Scientist: The target is a DUF4258 domain-containing protein from unclassified Euryarchaeota: MIIYKDLKKLKEDVTKLIQDSQYIIQWHHIKPLHPEIEKIDVISTLLYGKYAVDKHVEWRYLSWSKLTLRKKLVRVVFEVRKNNGKKIIVVTAFEEE

The starting design is a 75-residue minibinder: QNWTEKEQEKRVEKVYDELGKILGKEAVKDSKKKVLEFVKMAAKNPILKKILDFFIKEMKKEVKAKKSKHSLYFN

Predicted starting complex, target first:
Amino acid sequence: MIIYKDLKKLKEDVTKLIQDSQYIIQWHHIKPLHPEIEKIDVISTLLYGKYAVDKHVEWRYLSWSKLTLRKKLVRVVFEVRKNNGKKIIVVTAFEEE
Amino acid sequence: QNWTEKEQEKRVEKVYDELGKILGKEAVKDSKKKVLEFVKMAAKNPILKKILDFFIKEMKKEVKAKKSKHSLYFN
């Protein structure tokens, strides 16, 4: 787990990792509960969204954006892991009401 | 990034049709429909055009990766 002290650095790293296809989306967690979420919503949010650290888990991050398929606010919950190279792990994503 | 709405529709259709050959047409039908609607939104918004273009490139990589795995199982 990588812990980011600076959200600006986090966003720079996320942009690079997305561009290098270094991400995994845990669809087995997302699809049953949030079937409206598509890959493009996740990518859009990570590239253009706002960022925060999760309130409870210091190595987990949140991003959110309305630049999404349904024009709804999507929240993406993700981590950055070092296993076999640096990668984004998208833990879950959902539309906020 | 001087593409028309029709050109991007064709790109989306092509990549989802190829993915559908691997996963089955029903598996991609709803996703394809949603992304074709996004093409219409992207025609009016340069940021959405960049997102769409990047997404199509990522989907092409996914199709290539899946074709390679599929071919190994039938050889």
């Amino acid at each position: 787990m990588i812990i980011y002290k600076d959200l600006k650095k986090l966003k720079e790293d996320v942009t690079k990792l997305i561009q290098d296809s270094q991400y995994i989306i845990q669809w087995h967690h997302i699809k049953p509960l949030h079937p409206e979420i598509e890959k493009i919503d996740v990518i859009s949010t990570l590239l253009y969204g706002k960022y925060a650290v999760d309130k409870h888990v210091e190595w987990r991050y949140l991003s959110w954006s309305k630049l999404t398929l349904r024009k709804k606010l999507v929240r993406v919950v993700f981590e950055v892991r070092k296993n076999n190279g640096k990668k984004i792990i998208v833990v879950t994503a959902f539309e906020e009401e | 990034q001087n593409w028309t709405e029709k050109e991007q529709e064709k790109r989306v259709e092509k990549v989802y049709d190829e993915l559908g050959k691997i996963l089955g047409k029903e598996a991609v039908k709803d996703s394809k429909k949603k992304v074709l609607e996004f093409v219409k939104m992207a025609a009016k918004n340069p940021i959405l055009k960049k997102i769409l273009d990047f997404f199509i490139k990522e989907m092409k990589k996914e199709v290539k990766a899946k074709k390679s795995k599929h071919s190994l199982y039938f050889n």

What does the site look like?

Colleague: The binder's second helix meets target Glu38, Ile40 and a loop carrying Thr68, Leu69 and Lys71. Its third helix covers a largely hydrophobic surface, including target Ile18, Ile40, Ile43, Leu47, Tyr48 and Leu67, and reaches a polar edge at Ser21, Tyr23 and Lys39. All structures and outcomes here are computed rather than measured.

Scientist: What does mutating binder Glu58 to Tyr do?

Colleague: It gives a large predicted loss. Glu58 hydrogen-bonds to target Ser21 and Tyr23, and a bulky ring may not fit there. The variant has no reliable placement on the target, so its contacts are unknown.

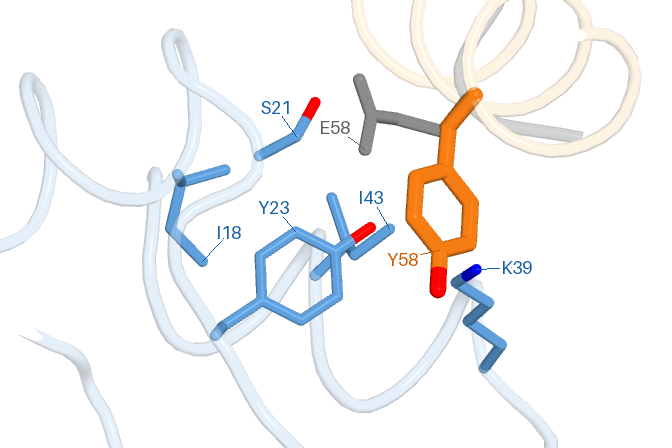
Glu58 to Tyr overlaid on the incumbent's pose near target Ser21 and Tyr23, with the old side chain gray, the new orange and target residues blue. The close-ups each come from a single predicted structure, whose polar contacts are dashed; the text goes by what most predictions agree on, which may be fewer bonds.

Scientist: And binder Phe38 to Glu?

Colleague: The calculation strongly disfavors it. Phe38 rests against target Ile40, Thr68 and Leu69, whereas the variant cannot be placed with confidence. A charge probably suits that greasy patch poorly.

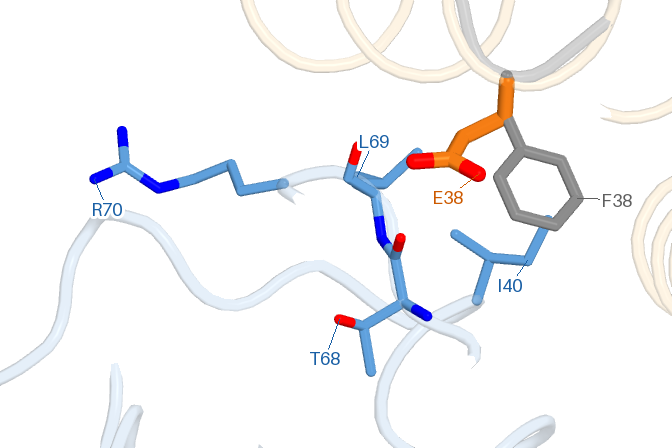
Phe38 to Glu overlaid on the incumbent's pose, near target Ile40, Thr68 and Leu69.

Scientist: What about Phe38 to Tyr with Lys50 to Pro?

Colleague: The modelled interface deteriorates sharply. Tyr38 keeps target Ile40 and Leu69 but loses Thr68, and binder Ile51 loses target Ile40. Position 50 only grazes target Tyr48 either way, but proline can distort a helix, so either mutation could be responsible.

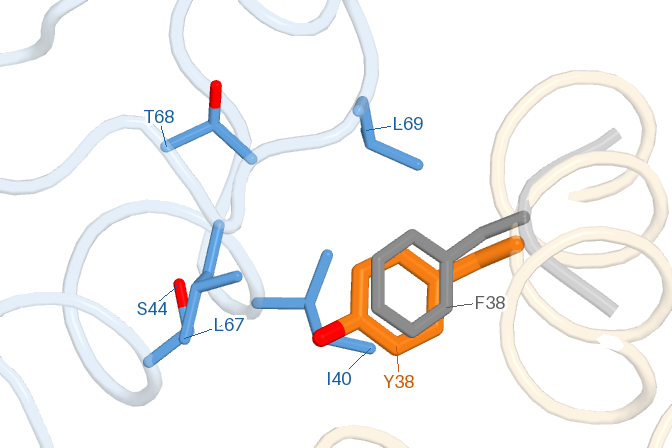
Phe38 to Tyr beside target Ile40, Thr68 and Leu69.

Scientist: How does binder Phe54 to Tyr fare?

Colleague: This variant is expected to be a much weaker binder. Phe54 nestles among target Ile18, Gln19, Ile43 and Leu47. No dependable arrangement emerges with tyrosine, perhaps because its hydroxyl is costly to bury.

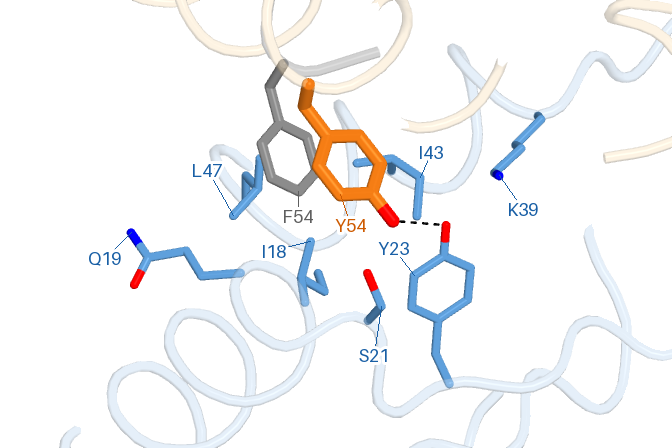
Phe54 to Tyr among target Ile18, Gln19, Ile43 and Leu47.

Scientist: And binder Met41 to Glu?

Colleague: The predicted loss is large. Met41 lies against target Lys71, and the variant's placement is uncertain. Glutamate could in principle pair with that lysine, so the contacts don't explain this.

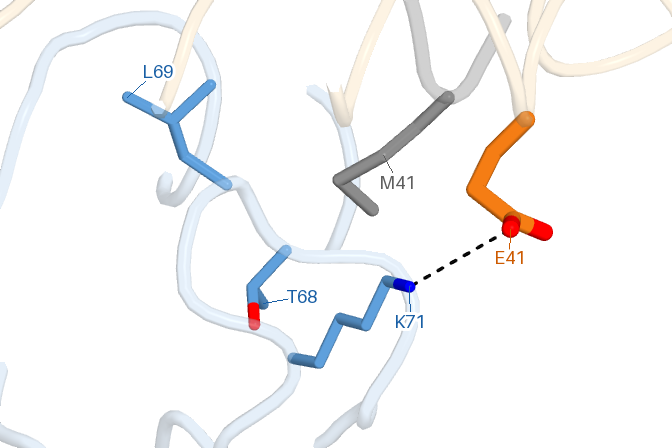
Met41 to Glu near target Leu69 and Lys71.

Scientist: Suppose the binder takes Glu58 to Gln and Glu62 to Thr.

Colleague: The modelled interface is about as good, and the starting design remains the incumbent. Gln58 keeps the hydrogen bonds to target Ser21 and Tyr23, adds one to the Ile18 backbone and touches Ile43. Thr62 replaces a salt bridge to target Lys39 with a hydrogen bond. These changes may offset each other.

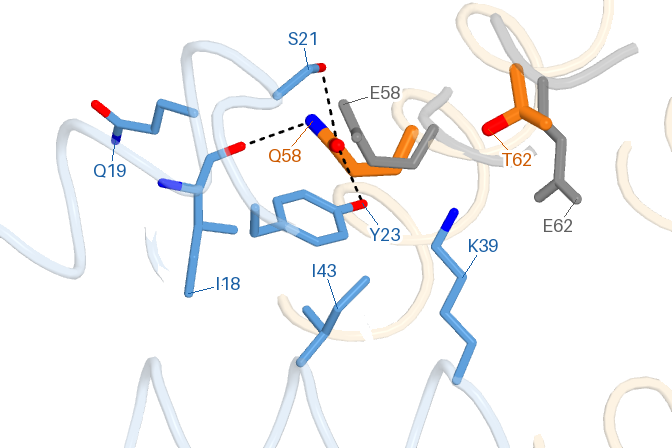
Glu58 to Gln and Glu62 to Thr near target Ser21, Tyr23 and Lys39.

Scientist: What about binder Phe38 to Asn?

Colleague: It is heavily disfavored by the calculation. No trustworthy pose replaces the ring's packing against target Ile40, Thr68 and Leu69. Since asparagine is neutral, lost hydrophobic bulk may be the problem it shares with glutamate.

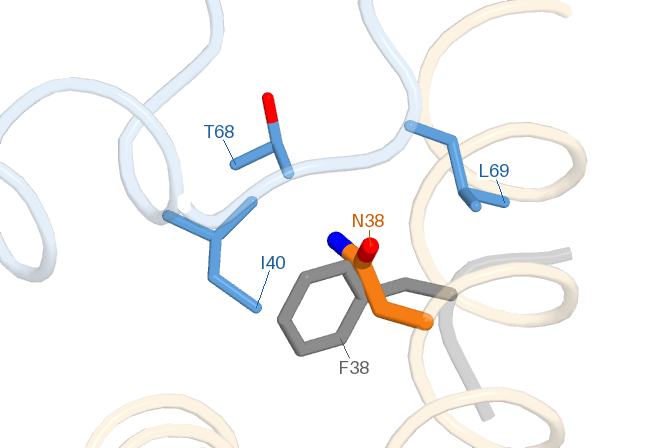
Phe38 to Asn beside target Ile40, Thr68 and Leu69.

Scientist: And binder Lys50 to Arg with Phe55 to Tyr?

Colleague: That variant is expected to be a weaker binder. Position 50 still just brushes target Tyr48, and the ring at 55 still lies against target Lys39 and Ile40, so the contacts offer no explanation.

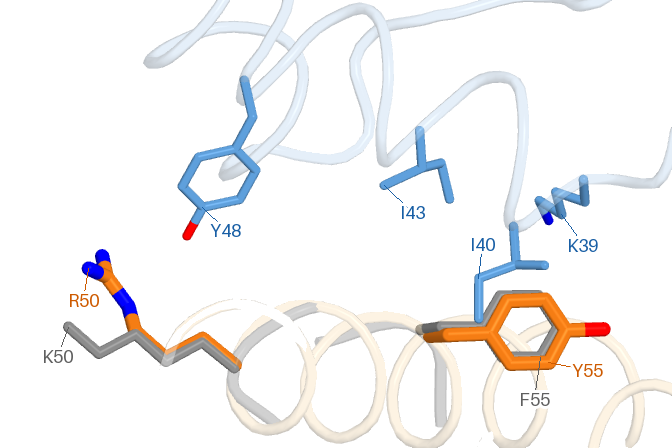
Lys50 to Arg and Phe55 to Tyr near target Lys39, Ile40 and Tyr48.

Scientist: What does binder Glu5 to Ile do?

Colleague: It brings a predicted gain, and this variant becomes the incumbent. Position 5, in the first helix, makes no persistent target contact before or after. Any effect is presumably indirect, perhaps through the binder's own fold.

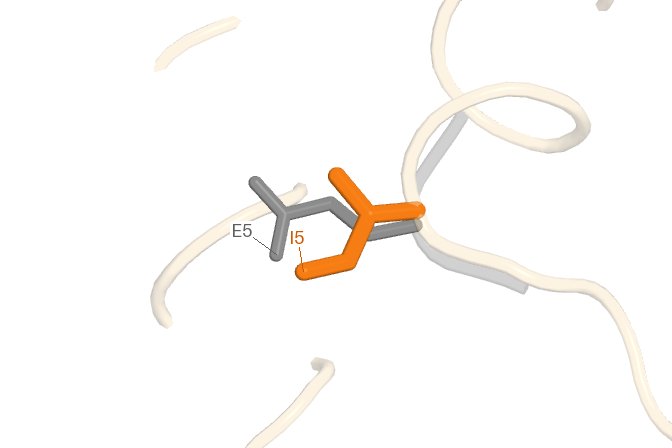
Glu5 to Ile, with no target residue close enough to draw.

Scientist: With Ile5 carried forward, what about binder Lys25 to Glu?

Colleague: The prediction is essentially unchanged, so Lys25 stays. Neither side chain at this second-helix position steadily touches the target, which may be why reversing the charge is tolerated.

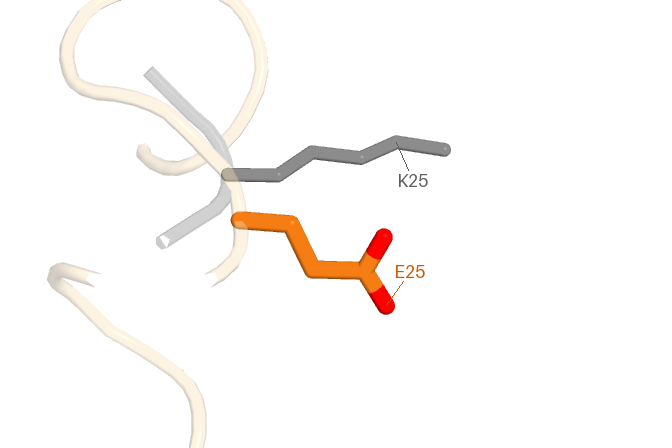
Lys25 to Glu, with no target residue within drawing range.

Scientist: And binder Ser31 to His with Ile47 to Phe?

Colleague: The modelled interface deteriorates greatly. Ser31 hydrogen-bonds to target Glu38, and Ile47 leans on target Tyr48. Either larger side chain might crowd its partner, but the variant's pose is unreliable and their effects can't be separated.

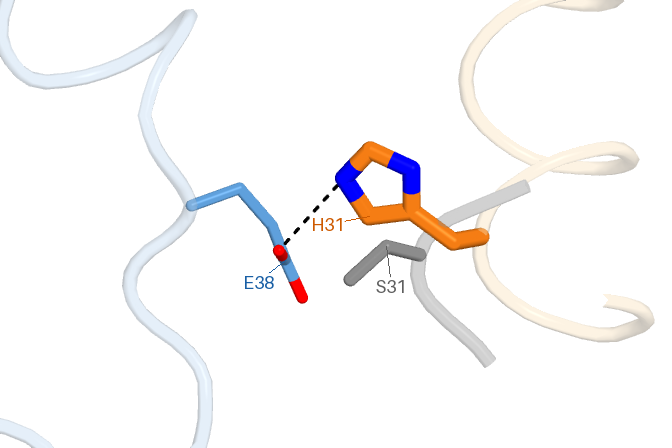
Ser31 to His beside target Glu38.

Scientist: How about binder Met41 to Gln with Leu48 to Lys?

Colleague: The modelled interface improves, and both mutations join Ile5 in the incumbent. Gln41 keeps the contact with target Lys71 and adds a hydrogen bond to the Leu69 backbone. Lys48 touches target Leu67 as leucine does, probably through its hydrocarbon stem, and binder Phe38 regains its starting contact with target Thr68. The new hydrogen bond is a plausible cause, but neither mutation is tested alone.

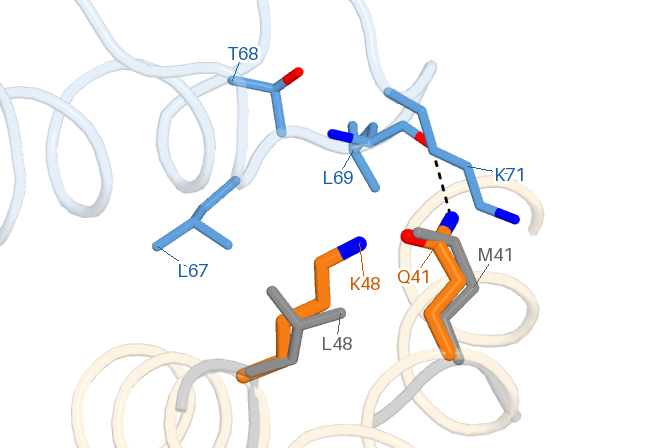
Met41 to Gln and Leu48 to Lys near target Leu67, Leu69 and Lys71.

Scientist: What follows from binder Gln41 to Leu with Phe54 to Asn?

Colleague: A large predicted loss. Leucine's side chain cannot hydrogen-bond to the target Leu69 backbone, and asparagine lacks the ring that covers target Ile18, Ile43 and Leu47. Either could be why no convincing pose emerges.

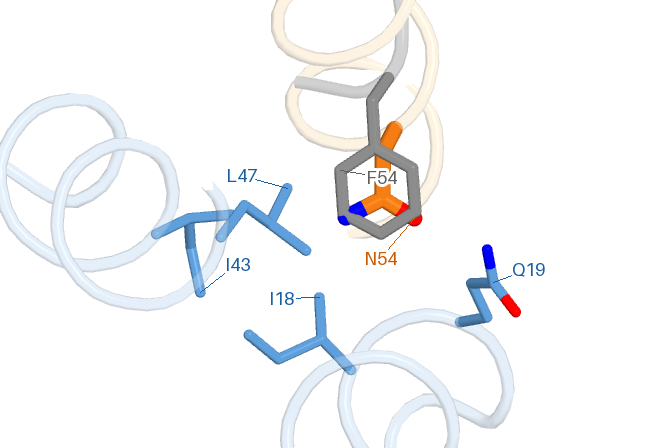
Phe54 to Asn among target Ile18, Gln19, Ile43 and Leu47.

Scientist: And binder Ile51 to Ser with Phe55 to Arg?

Colleague: This is expected to be a far weaker binder. Ile51 contacts target Ile40, Ser44, Tyr48 and Leu67, while Phe55 covers Lys39 and Ile40. The variant can't be positioned reliably, plausibly because a small polar residue and a charged one replace so much hydrophobic surface.

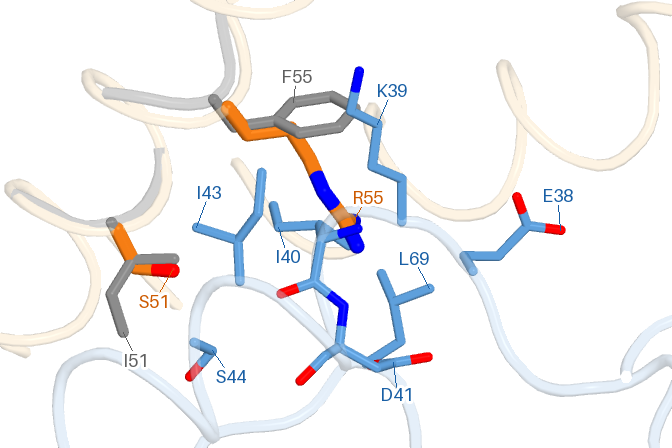
Ile51 to Ser and Phe55 to Arg overlaid on the incumbent's pose, near target Lys39, Ile40 and Ser44.

Scientist: What about Phe55 to Tyr alone?

Colleague: The calculation has no real preference, so Phe55 stays. Both rings rest on target Lys39 and Ile40. This hints that Arg50 contributes to the earlier pair's loss, though the incumbent now differs.

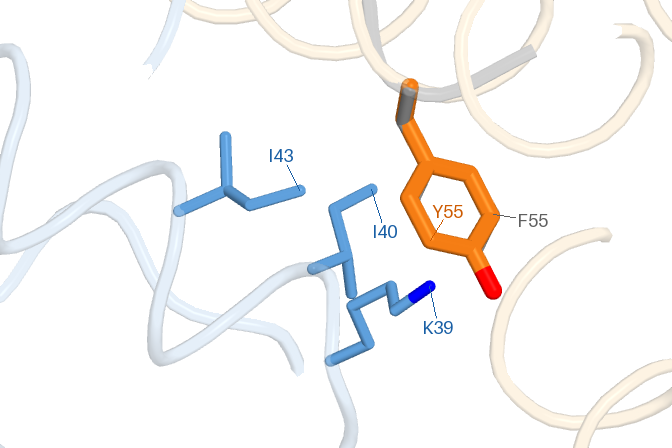
Phe55 to Tyr beside target Lys39, Ile40 and Ile43.

Scientist: And binder Leu36 to Ile with Gln41 to Arg?

Colleague: The pair is disfavored by the calculation. Arg41 hydrogen-bonds to the backbone of target Thr68 as well as Leu69, but brings positive charge near Lys71. Binder Val35 gains contact with target Leu69, while binder Phe38 and Lys48 lose target Thr68 and Leu67, respectively. Repulsion and lost packing may outweigh the additions. Position 36 has no lasting target contact either way, but could act indirectly.

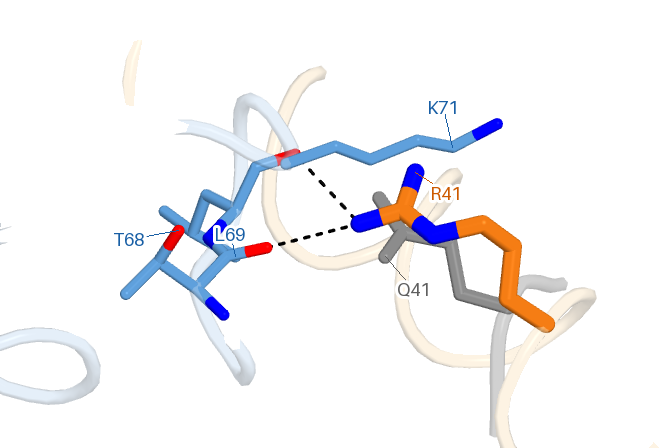
Gln41 to Arg near target Thr68, Leu69 and Lys71.

Scientist: How does binder Ile51 to Glu with Glu58 to Val fare?

Colleague: The predicted loss is large. A charge replaces the isoleucine between target Ile40 and Leu67, and valine cannot make Glu58's hydrogen bonds to target Ser21 and Tyr23. Both may matter, though the variant's contacts are unresolved.

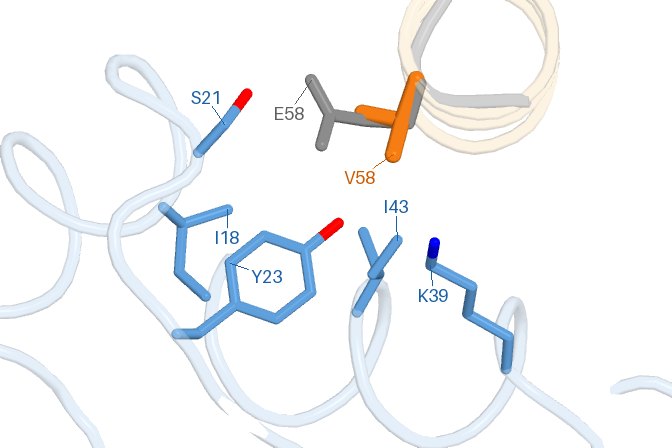
Glu58 to Val overlaid on the incumbent's pose, near target Ser21, Tyr23 and Ile43.

Scientist: And Ile51 to Leu with Glu58 to Tyr?

Colleague: The calculation strongly disfavors it. The incumbent's contacts, including Ile51 with target Ile40 and Glu58 with target Ser21, give way to an uncertain pose. Tyr58 alone causes a large predicted loss in the starting design, so this says little about Leu51.

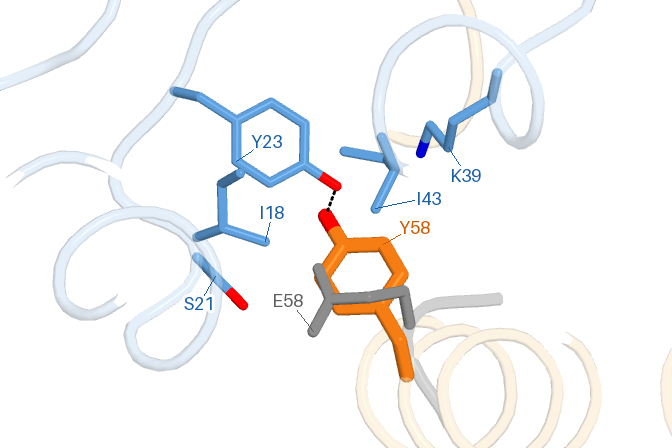
Glu58 to Tyr near target Ser21, Tyr23 and Ile43.

Scientist: Which design is best overall?

Colleague: The one carrying Glu5 to Ile, Met41 to Gln and Leu48 to Lys. Its interface is confidently predicted, and it is expected to be a much stronger binder than the start: QNWTIKEQEKRVEKVYDELGKILGKEAVKDSKKKVLEFVKQAAKNPIKKKILDFFIKEMKKEVKAKKSKHSLYFN

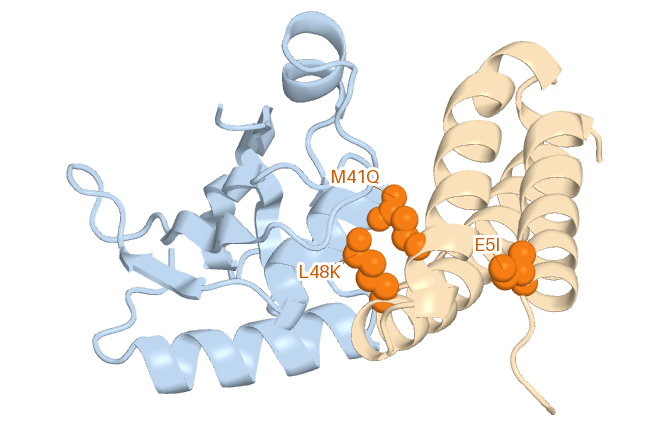
The final complex, with the target pale blue, the binder pale orange and the mutated side chains as orange spheres.

Scientist: So what does this target want from a binder?

Colleague: The predictions favor a hydrophobic core of binder Phe38, Ile51, Phe54 and an aromatic ring at 55, where Phe or Tyr serves. The evidence is most direct for Phe38 and Phe54, since Ile51 only changes alongside other residues.

Around that core, they favor hydrogen-bonding side chains: Glu58 facing target Ser21 and Tyr23, with Gln tolerated alongside Thr62, and neutral Gln41 facing the target's Leu69 backbone, in combination with Lys48. They also favor Ile5, away from the interface.

They argue against Glu or Asn at binder position 38, Tyr at 54 or 58, and Glu at 41. Paired mutations suggest, less firmly, avoiding Arg at 41, Pro at 50, polar residues at 51 and bulkier ones at 31 and 47.